Engineer: The target is the S1 motif domain of the acetazolamide conferring resistance protein zam, from Synechocystis sp.

Target sequence: GEIFRGLITGVQSYGFFVQIFDLLAEGLVHVSSLKDDWYEFRSRQCALVGRKSRTSYRLGNEVDVQVRSVDYYRQQIDLGAV

Starting minibinder sequence: SLLGLIKSIEVEREGGEIHIYVVLKNGDWVLAVSDPRGEDYDVAADPAEKLSIPELERLFEYYKALIREVLREVVQ

Predicted starting complex, target first:
Amino acid sequence: GEIFRGLITGVQSYGFFVQIFDLLAEGLVHVSSLKDDWYEFRSRQCALVGRKSRTSYRLGNEVDVQVRSVDYYRQQIDLGAV
Amino acid sequence: SLLGLIKSIEVEREGGEIHIYVVLKNGDWVLAVSDPRGEDYDVAADPAEKLSIPELERLFEYYKALIREVLREVVQ
């Protein structure tokens, strides 16, 4: 349940990476977890942009996230955007 | 042809772009934004499974191939 602030450090067709300020950790927000909209990927802008809401997740923007799960075997942190 | 995987498709021409919205028979949603000639495009999708990053990258190459076939039809 705890919410962390982080920096978007990469944007891909499948989601965006967040470096959490308070932790030495990076995680991925999968595009499939963004249930509020259909997100278009715009590679030249390094962004995922919501079709209806115009919410955008852009490289270098800050975002609030929650840790959803940790896959120790794959060394992956699964995040959800708030 | 990969077009046989499509359940429904919607194409919009807007702002000098082609926007493609595909629902696949397996329930996946695939979105694309392309230049008007279909030569430079980006894909996003809502796959049903949580996958590792290498698996996602391989899957998204497949989605890109699907969209290339769609654009070939749309731009013609």

Analyst: All structures and binding outcomes here come from computed predictions of the complex, not from measurements.

Engineer: The first round is W29→R, on strand 3 of the binder, where the tryptophan rests against target W38. What happens?

Analyst: The substitution is expected to enhance affinity, and it enters the working design. Arginine still lies against target W38 and adds a hydrogen bond to the backbone of target D37. Binder V23 also meets target W38, and binder A44 meets target F41. Arginine may suit this spot because its long stem can cover a ring while its tip stays available to polar partners.

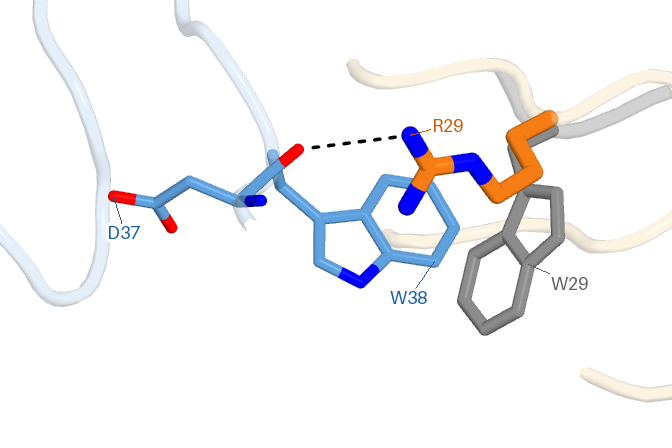
W29→R beside target D37 and W38, with the old side chain in gray, the new one in orange and target residues in blue. The close-ups each come from a single predicted structure, whose polar contacts are dashed; the text follows the consensus of the predictions, so the two can differ.

Engineer: On strand 2, binder E17 forms a salt bridge with target R42. How does E17→I fare?

Analyst: Predicted binding is reduced, so E17 stays. Isoleucine finds no lasting partner on the target. Farther away, binder I53 loses touch with target L28, and binder E57 loses its hydrogen bond to target Y14. The likely cost is the salt bridge, which a hydrocarbon side chain cannot replace.

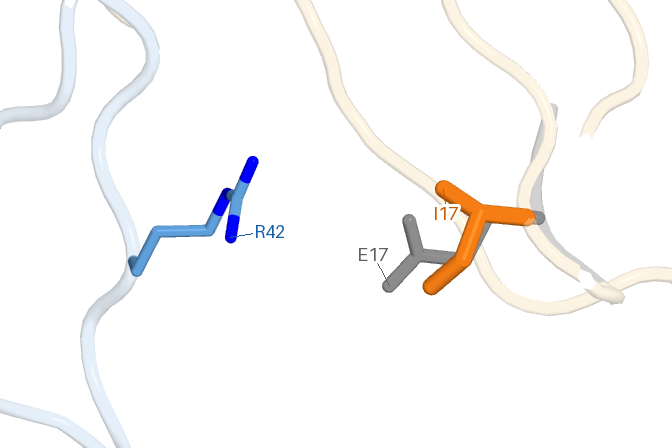
E17→I, shown with target R42.

Engineer: What about I53→V in helix 1? The binder's isoleucine sits against target F17 and L28.

Analyst: Predicted binding is essentially unchanged, and the working design keeps I53. The shorter valine contacts target Y14 instead, while a hydrogen bond appears between the backbones of binder A45 and target S13. These gains may offset the hydrophobic contacts given up.

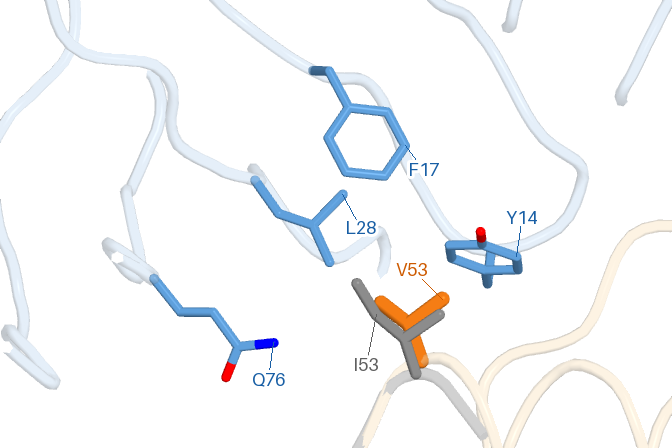
I53→V among target Y14, F17, L28 and Q76.

Engineer: Binder D42, on strand 4, touches target F41 and S43 and hydrogen-bonds to both the backbone and side chain of that serine. What does D42→W do?

Analyst: That variant is predicted to bind far worse and is set aside. It cannot be placed reliably on the target, so there are no new contacts to describe. A compact carboxylate is well suited to accepting hydrogen bonds from the serine. Tryptophan cannot reproduce them and is probably too bulky as well.

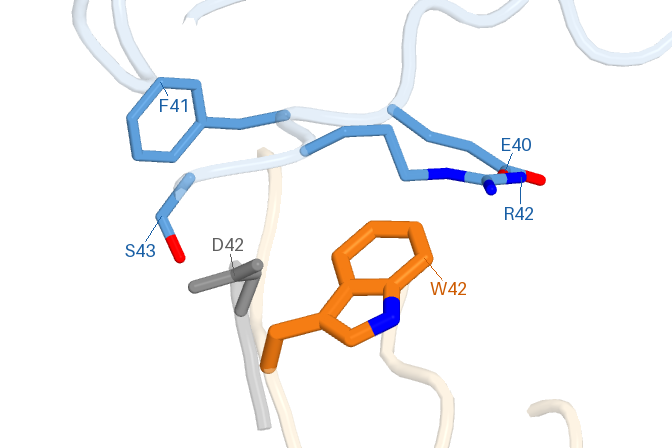
D42→W alongside target E40, F41, R42 and S43.

Engineer: Its neighbor, binder V43, only grazes target S13 and F41. How does V43→F turn out?

Analyst: It is expected to reduce affinity sharply, so valine remains. No trustworthy arrangement of the complex emerges. Valine's light contacts do not explain so large an effect, though the ring might crowd the interface or disturb the binder's own packing.

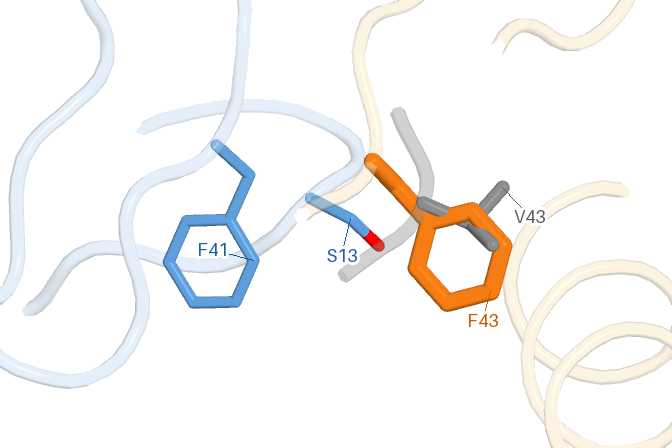
V43→F near target S13 and F41.

Engineer: Back on strand 3, binder L31 lies against target W38, Y39 and E40. What comes of L31→S?

Analyst: Predicted binding is greatly improved, and S31 joins R29 in the working design. Serine keeps contact with target W38 and hydrogen-bonds to the backbone of target Y39. The gain comes even though binder Y21 loses its hydrogen bond to target R51, and binder R29 its bond to the target D37 backbone. A small hydroxyl probably suits this stretch because it can satisfy a polar backbone group that leucine can only cover.

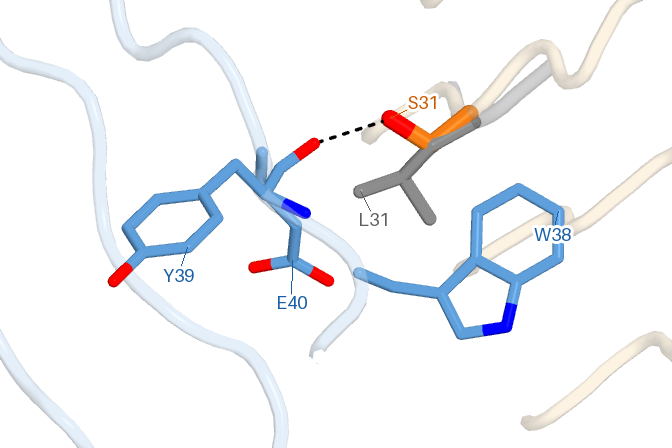
L31→S next to target W38, Y39 and E40.

Engineer: Binder H19, on strand 2, hydrogen-bonds to target E40. What is the effect of H19→D?

Analyst: The variant is predicted to bind worse, and histidine is retained. Aspartate puts a negative charge near target E40, so a hydrogen bond presumably gives way to repulsion. A new contact between binder V33 and target R42 does not appear to compensate.

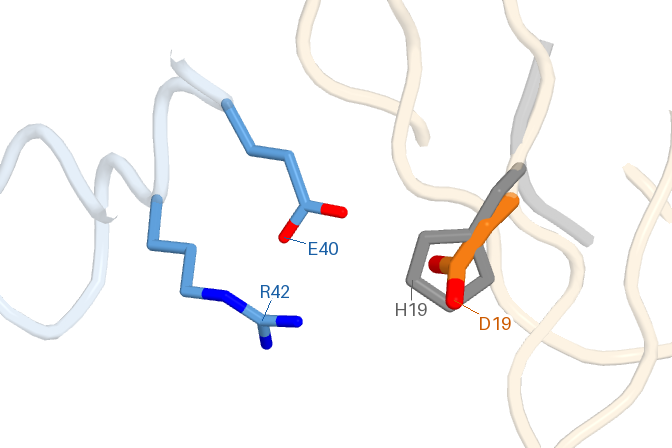
H19→D with target E40 and R42.

Engineer: K50→L changes a binder loop residue that forms a salt bridge with target D78. What do the predictions say?

Analyst: They show a large drop in expected affinity, so K50 stays. The leucine variant has no dependable modelled position on the target. Leucine cannot pair with a carboxylate, which suggests that this charge pair helps anchor the binder, although a hydrophobic residue might also unsettle the loop.

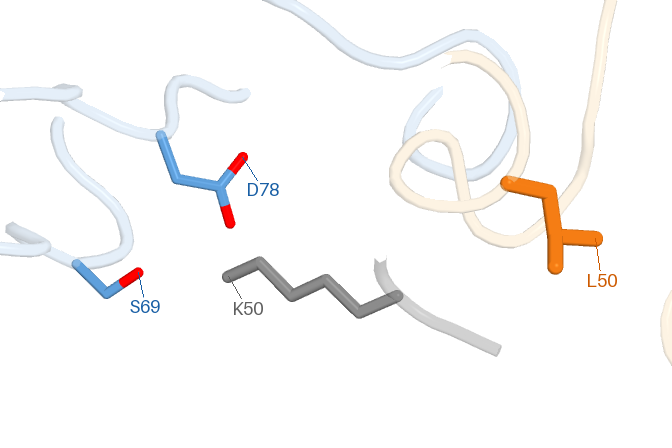
K50→L near target S69 and D78, with the variant overlaid on the earlier design's pose.

Engineer: In helix 1, binder L56 leans on target Y14. And with L56→F?

Analyst: It is predicted to bind about as well as the working design, which keeps leucine. Phenylalanine meets the same tyrosine. Binder D42 gains contact with target R42 and binder D46 with target V31, while binder F60 loses its contact with target Y14. Either hydrophobic side chain seems able to cover the tyrosine, with no evident advantage for a ring.

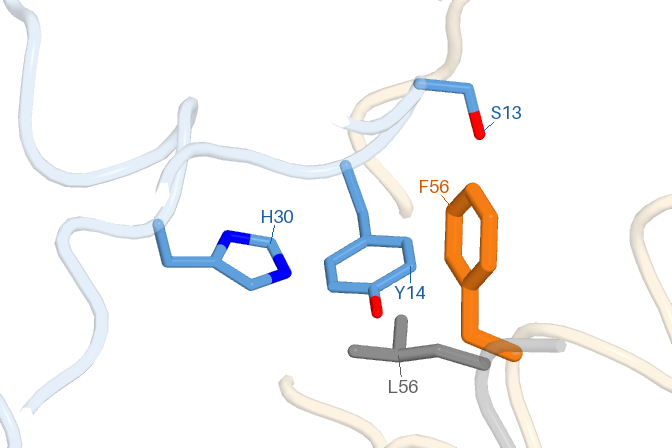
L56→F beside target S13, Y14 and H30.

Engineer: On strand 4, binder A44 touches target F41. How does A44→Y compare?

Analyst: Predicted binding is reduced, and the substitution is dropped. Tyrosine reaches target V31, Y39, E40 and L48. Binder D42 also meets target R42, and the backbone of binder L51 hydrogen-bonds to target H30. However, binder D46 parts from target S32, and binder F60 from target Y14. Fitting in the large ring may shift the binder at a cost that outweighs the added contacts.

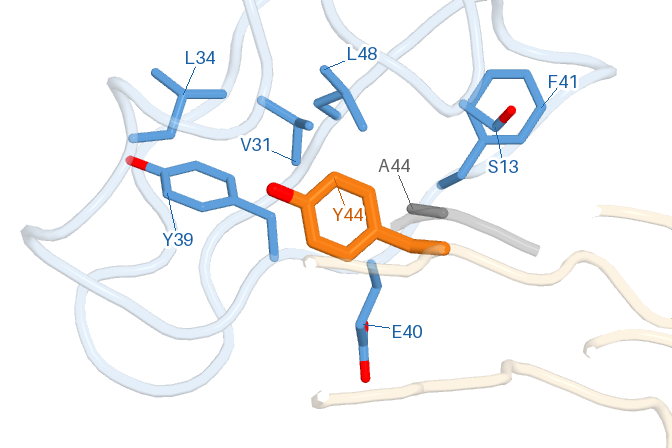
A44→Y amid target S13, V31, L34, Y39, E40, F41 and L48.

Engineer: Binder R29 now simply rests on target W38. What happens with R29→K?

Analyst: There is no appreciable change in predicted binding, so arginine stays. Lysine lies on target W38 too, and binder D42 picks up contact with target R42. Both residues offer a long stem and a positive tip, which probably makes them interchangeable near the acidic target D36 and D37.

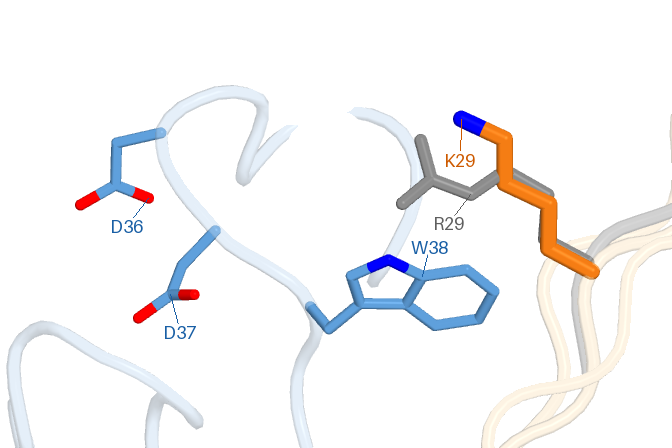
R29→K by target D36, D37 and W38.

Engineer: On strand 1, binder E10 makes a salt bridge with target R51. What follows from E10→K?

Analyst: The substitution is expected to reduce affinity and is not kept. Lysine brings a positive charge close to target R51, likely turning attraction into repulsion. Binder D42 again gains contact with target R42, but that contact accompanies differing outcomes and says little alone.

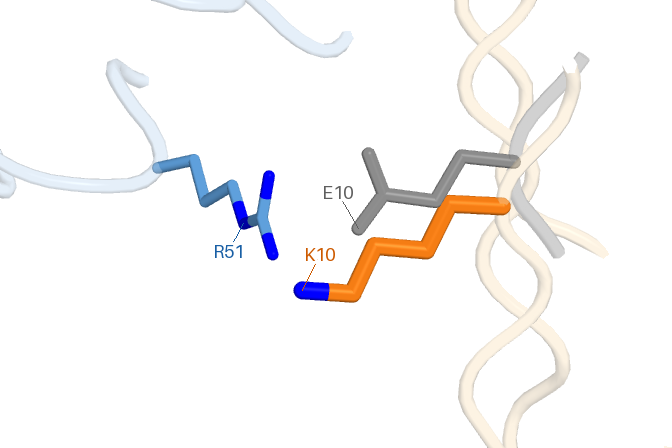
E10→K, shown with target R51.

Engineer: In the working design, binder V43 hydrogen-bonds through its backbone to target S13. How does the round with V43→T go?

Analyst: The variant is predicted to bind much worse, leaving valine in place. No convincing bound arrangement is found. The contacts do not explain this, since threonine has the same backbone and nearly the same shape. Taken with V43→F, it suggests that the position needs a side chain both compact and nonpolar, perhaps to hold strand 4 in place.

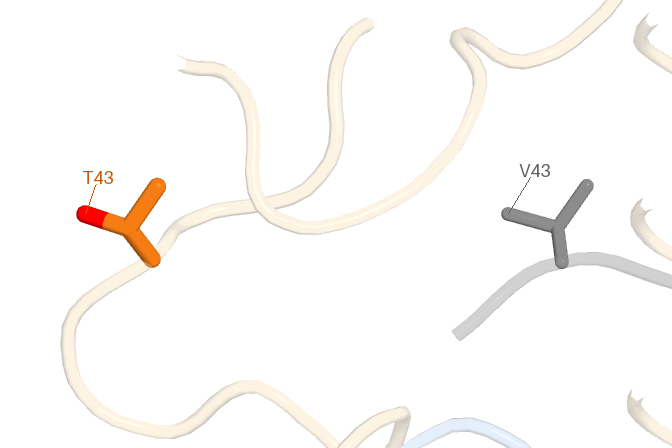
V43→T overlaid on the earlier design's pose, with no target residue near enough to be drawn.

Engineer: Farther along that strand, binder A45 shares a backbone-to-backbone hydrogen bond with target S13. What about A45→V?

Analyst: Predicted binding is improved, and the working design takes on V45. The backbone bond persists, and valine now presses against target Y14, which binder F60 ceases to touch. Binder K50 gains a hydrogen bond to target S69, while binder D42 and D46 meet target R42 and V31, respectively. Valine favors strand geometry, so it may steady the backbone pairing while adding nonpolar surface against the tyrosine.

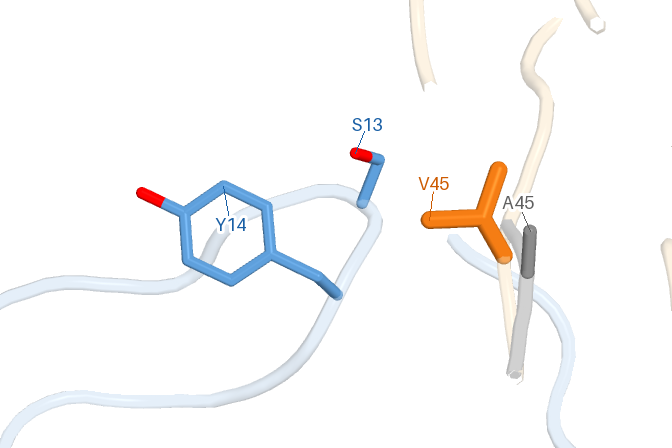
A45→V next to target S13 and Y14.

Engineer: Binder A44 now just brushes target S13, Y39, E40, F41 and L48. What does A44→T give?

Analyst: Expected affinity stays about level, and alanine remains. Threonine hydrogen-bonds to the backbones of target Y39 and F41, while binder V33 loses contact with target E40. The new bonds may only repay that loss and the cost of stripping water from the hydroxyl. The site appears to have room for threonine, whereas tyrosine is too large.

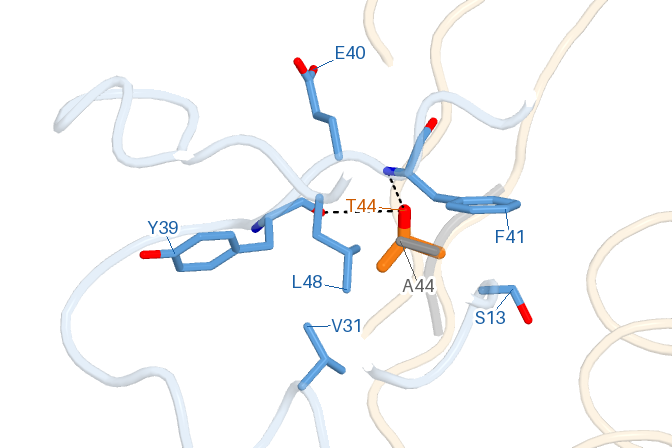
A44→T among target S13, V31, Y39, E40, F41 and L48.

Engineer: Binder E10 still has its salt bridge with target R51. How does E10→Q do?

Analyst: Predicted binding is effectively unchanged, so glutamate is kept. Glutamine hydrogen-bonds to target R51. Together with E10→K, this suggests that a neutral polar partner is enough for the arginine, while a positive one is unfavorable.

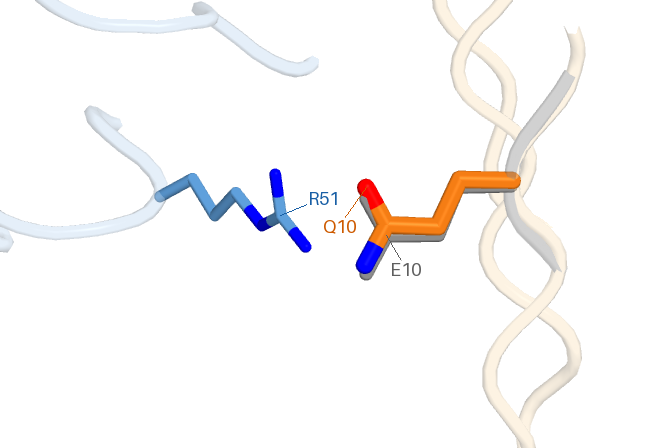
E10→Q beside target R51.

Engineer: Which design ranks best overall?

Analyst: The one carrying W29→R/L31→S/A45→V. It is predicted to bind far better than the starting design, and its interface is modelled with confidence.

Its sequence: SLLGLIKSIEVEREGGEIHIYVVLKNGDRVSAVSDPRGEDYDVAVDPAEKLSIPELERLFEYYKALIREVLREVVQ

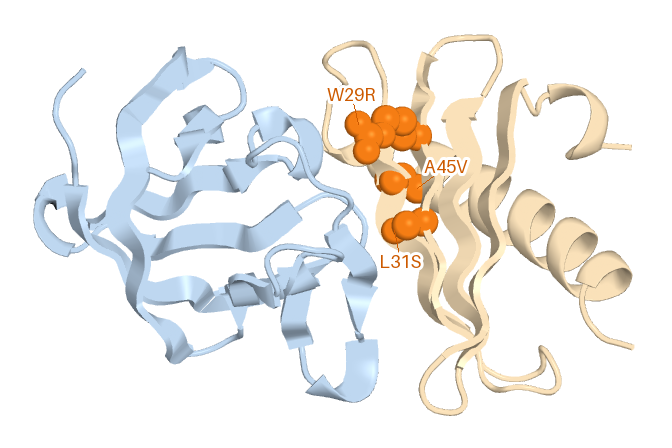
The whole final complex, with the target in pale blue, the binder in pale orange and the side chains that differ from the start as orange spheres.

Engineer: So what does this target want from a binder?

Analyst: The predictions favor compact side chains along binder strand 4. That means aspartate at 42 to hydrogen-bond with target S43, valine at 43, a small residue such as alanine or threonine at 44, and valine at 45 to pair with the target S13 backbone and cover target Y14. On strand 3, they favor serine at 31 for the target Y39 backbone, and arginine or lysine at 29 against target W38.

Around these, they favor complementary polar partners: binder K50 for target D78, binder E17 for target R42, binder H19 for target E40, and glutamate or glutamine at binder position 10 for target R51. Helix 1 supplies hydrophobic contact around target Y14 and F17 and seems more tolerant, accepting isoleucine or valine at 53 and leucine or phenylalanine at 56.

The predictions argue against large rings at binder positions 42 to 44, a polar residue at 43, hydrophobic replacements for the salt bridges at 17 and 50, and like charges facing target E40 or R51. Touching more of this target does not by itself improve predicted binding, as the side chain also has to suit the space and chemistry it meets.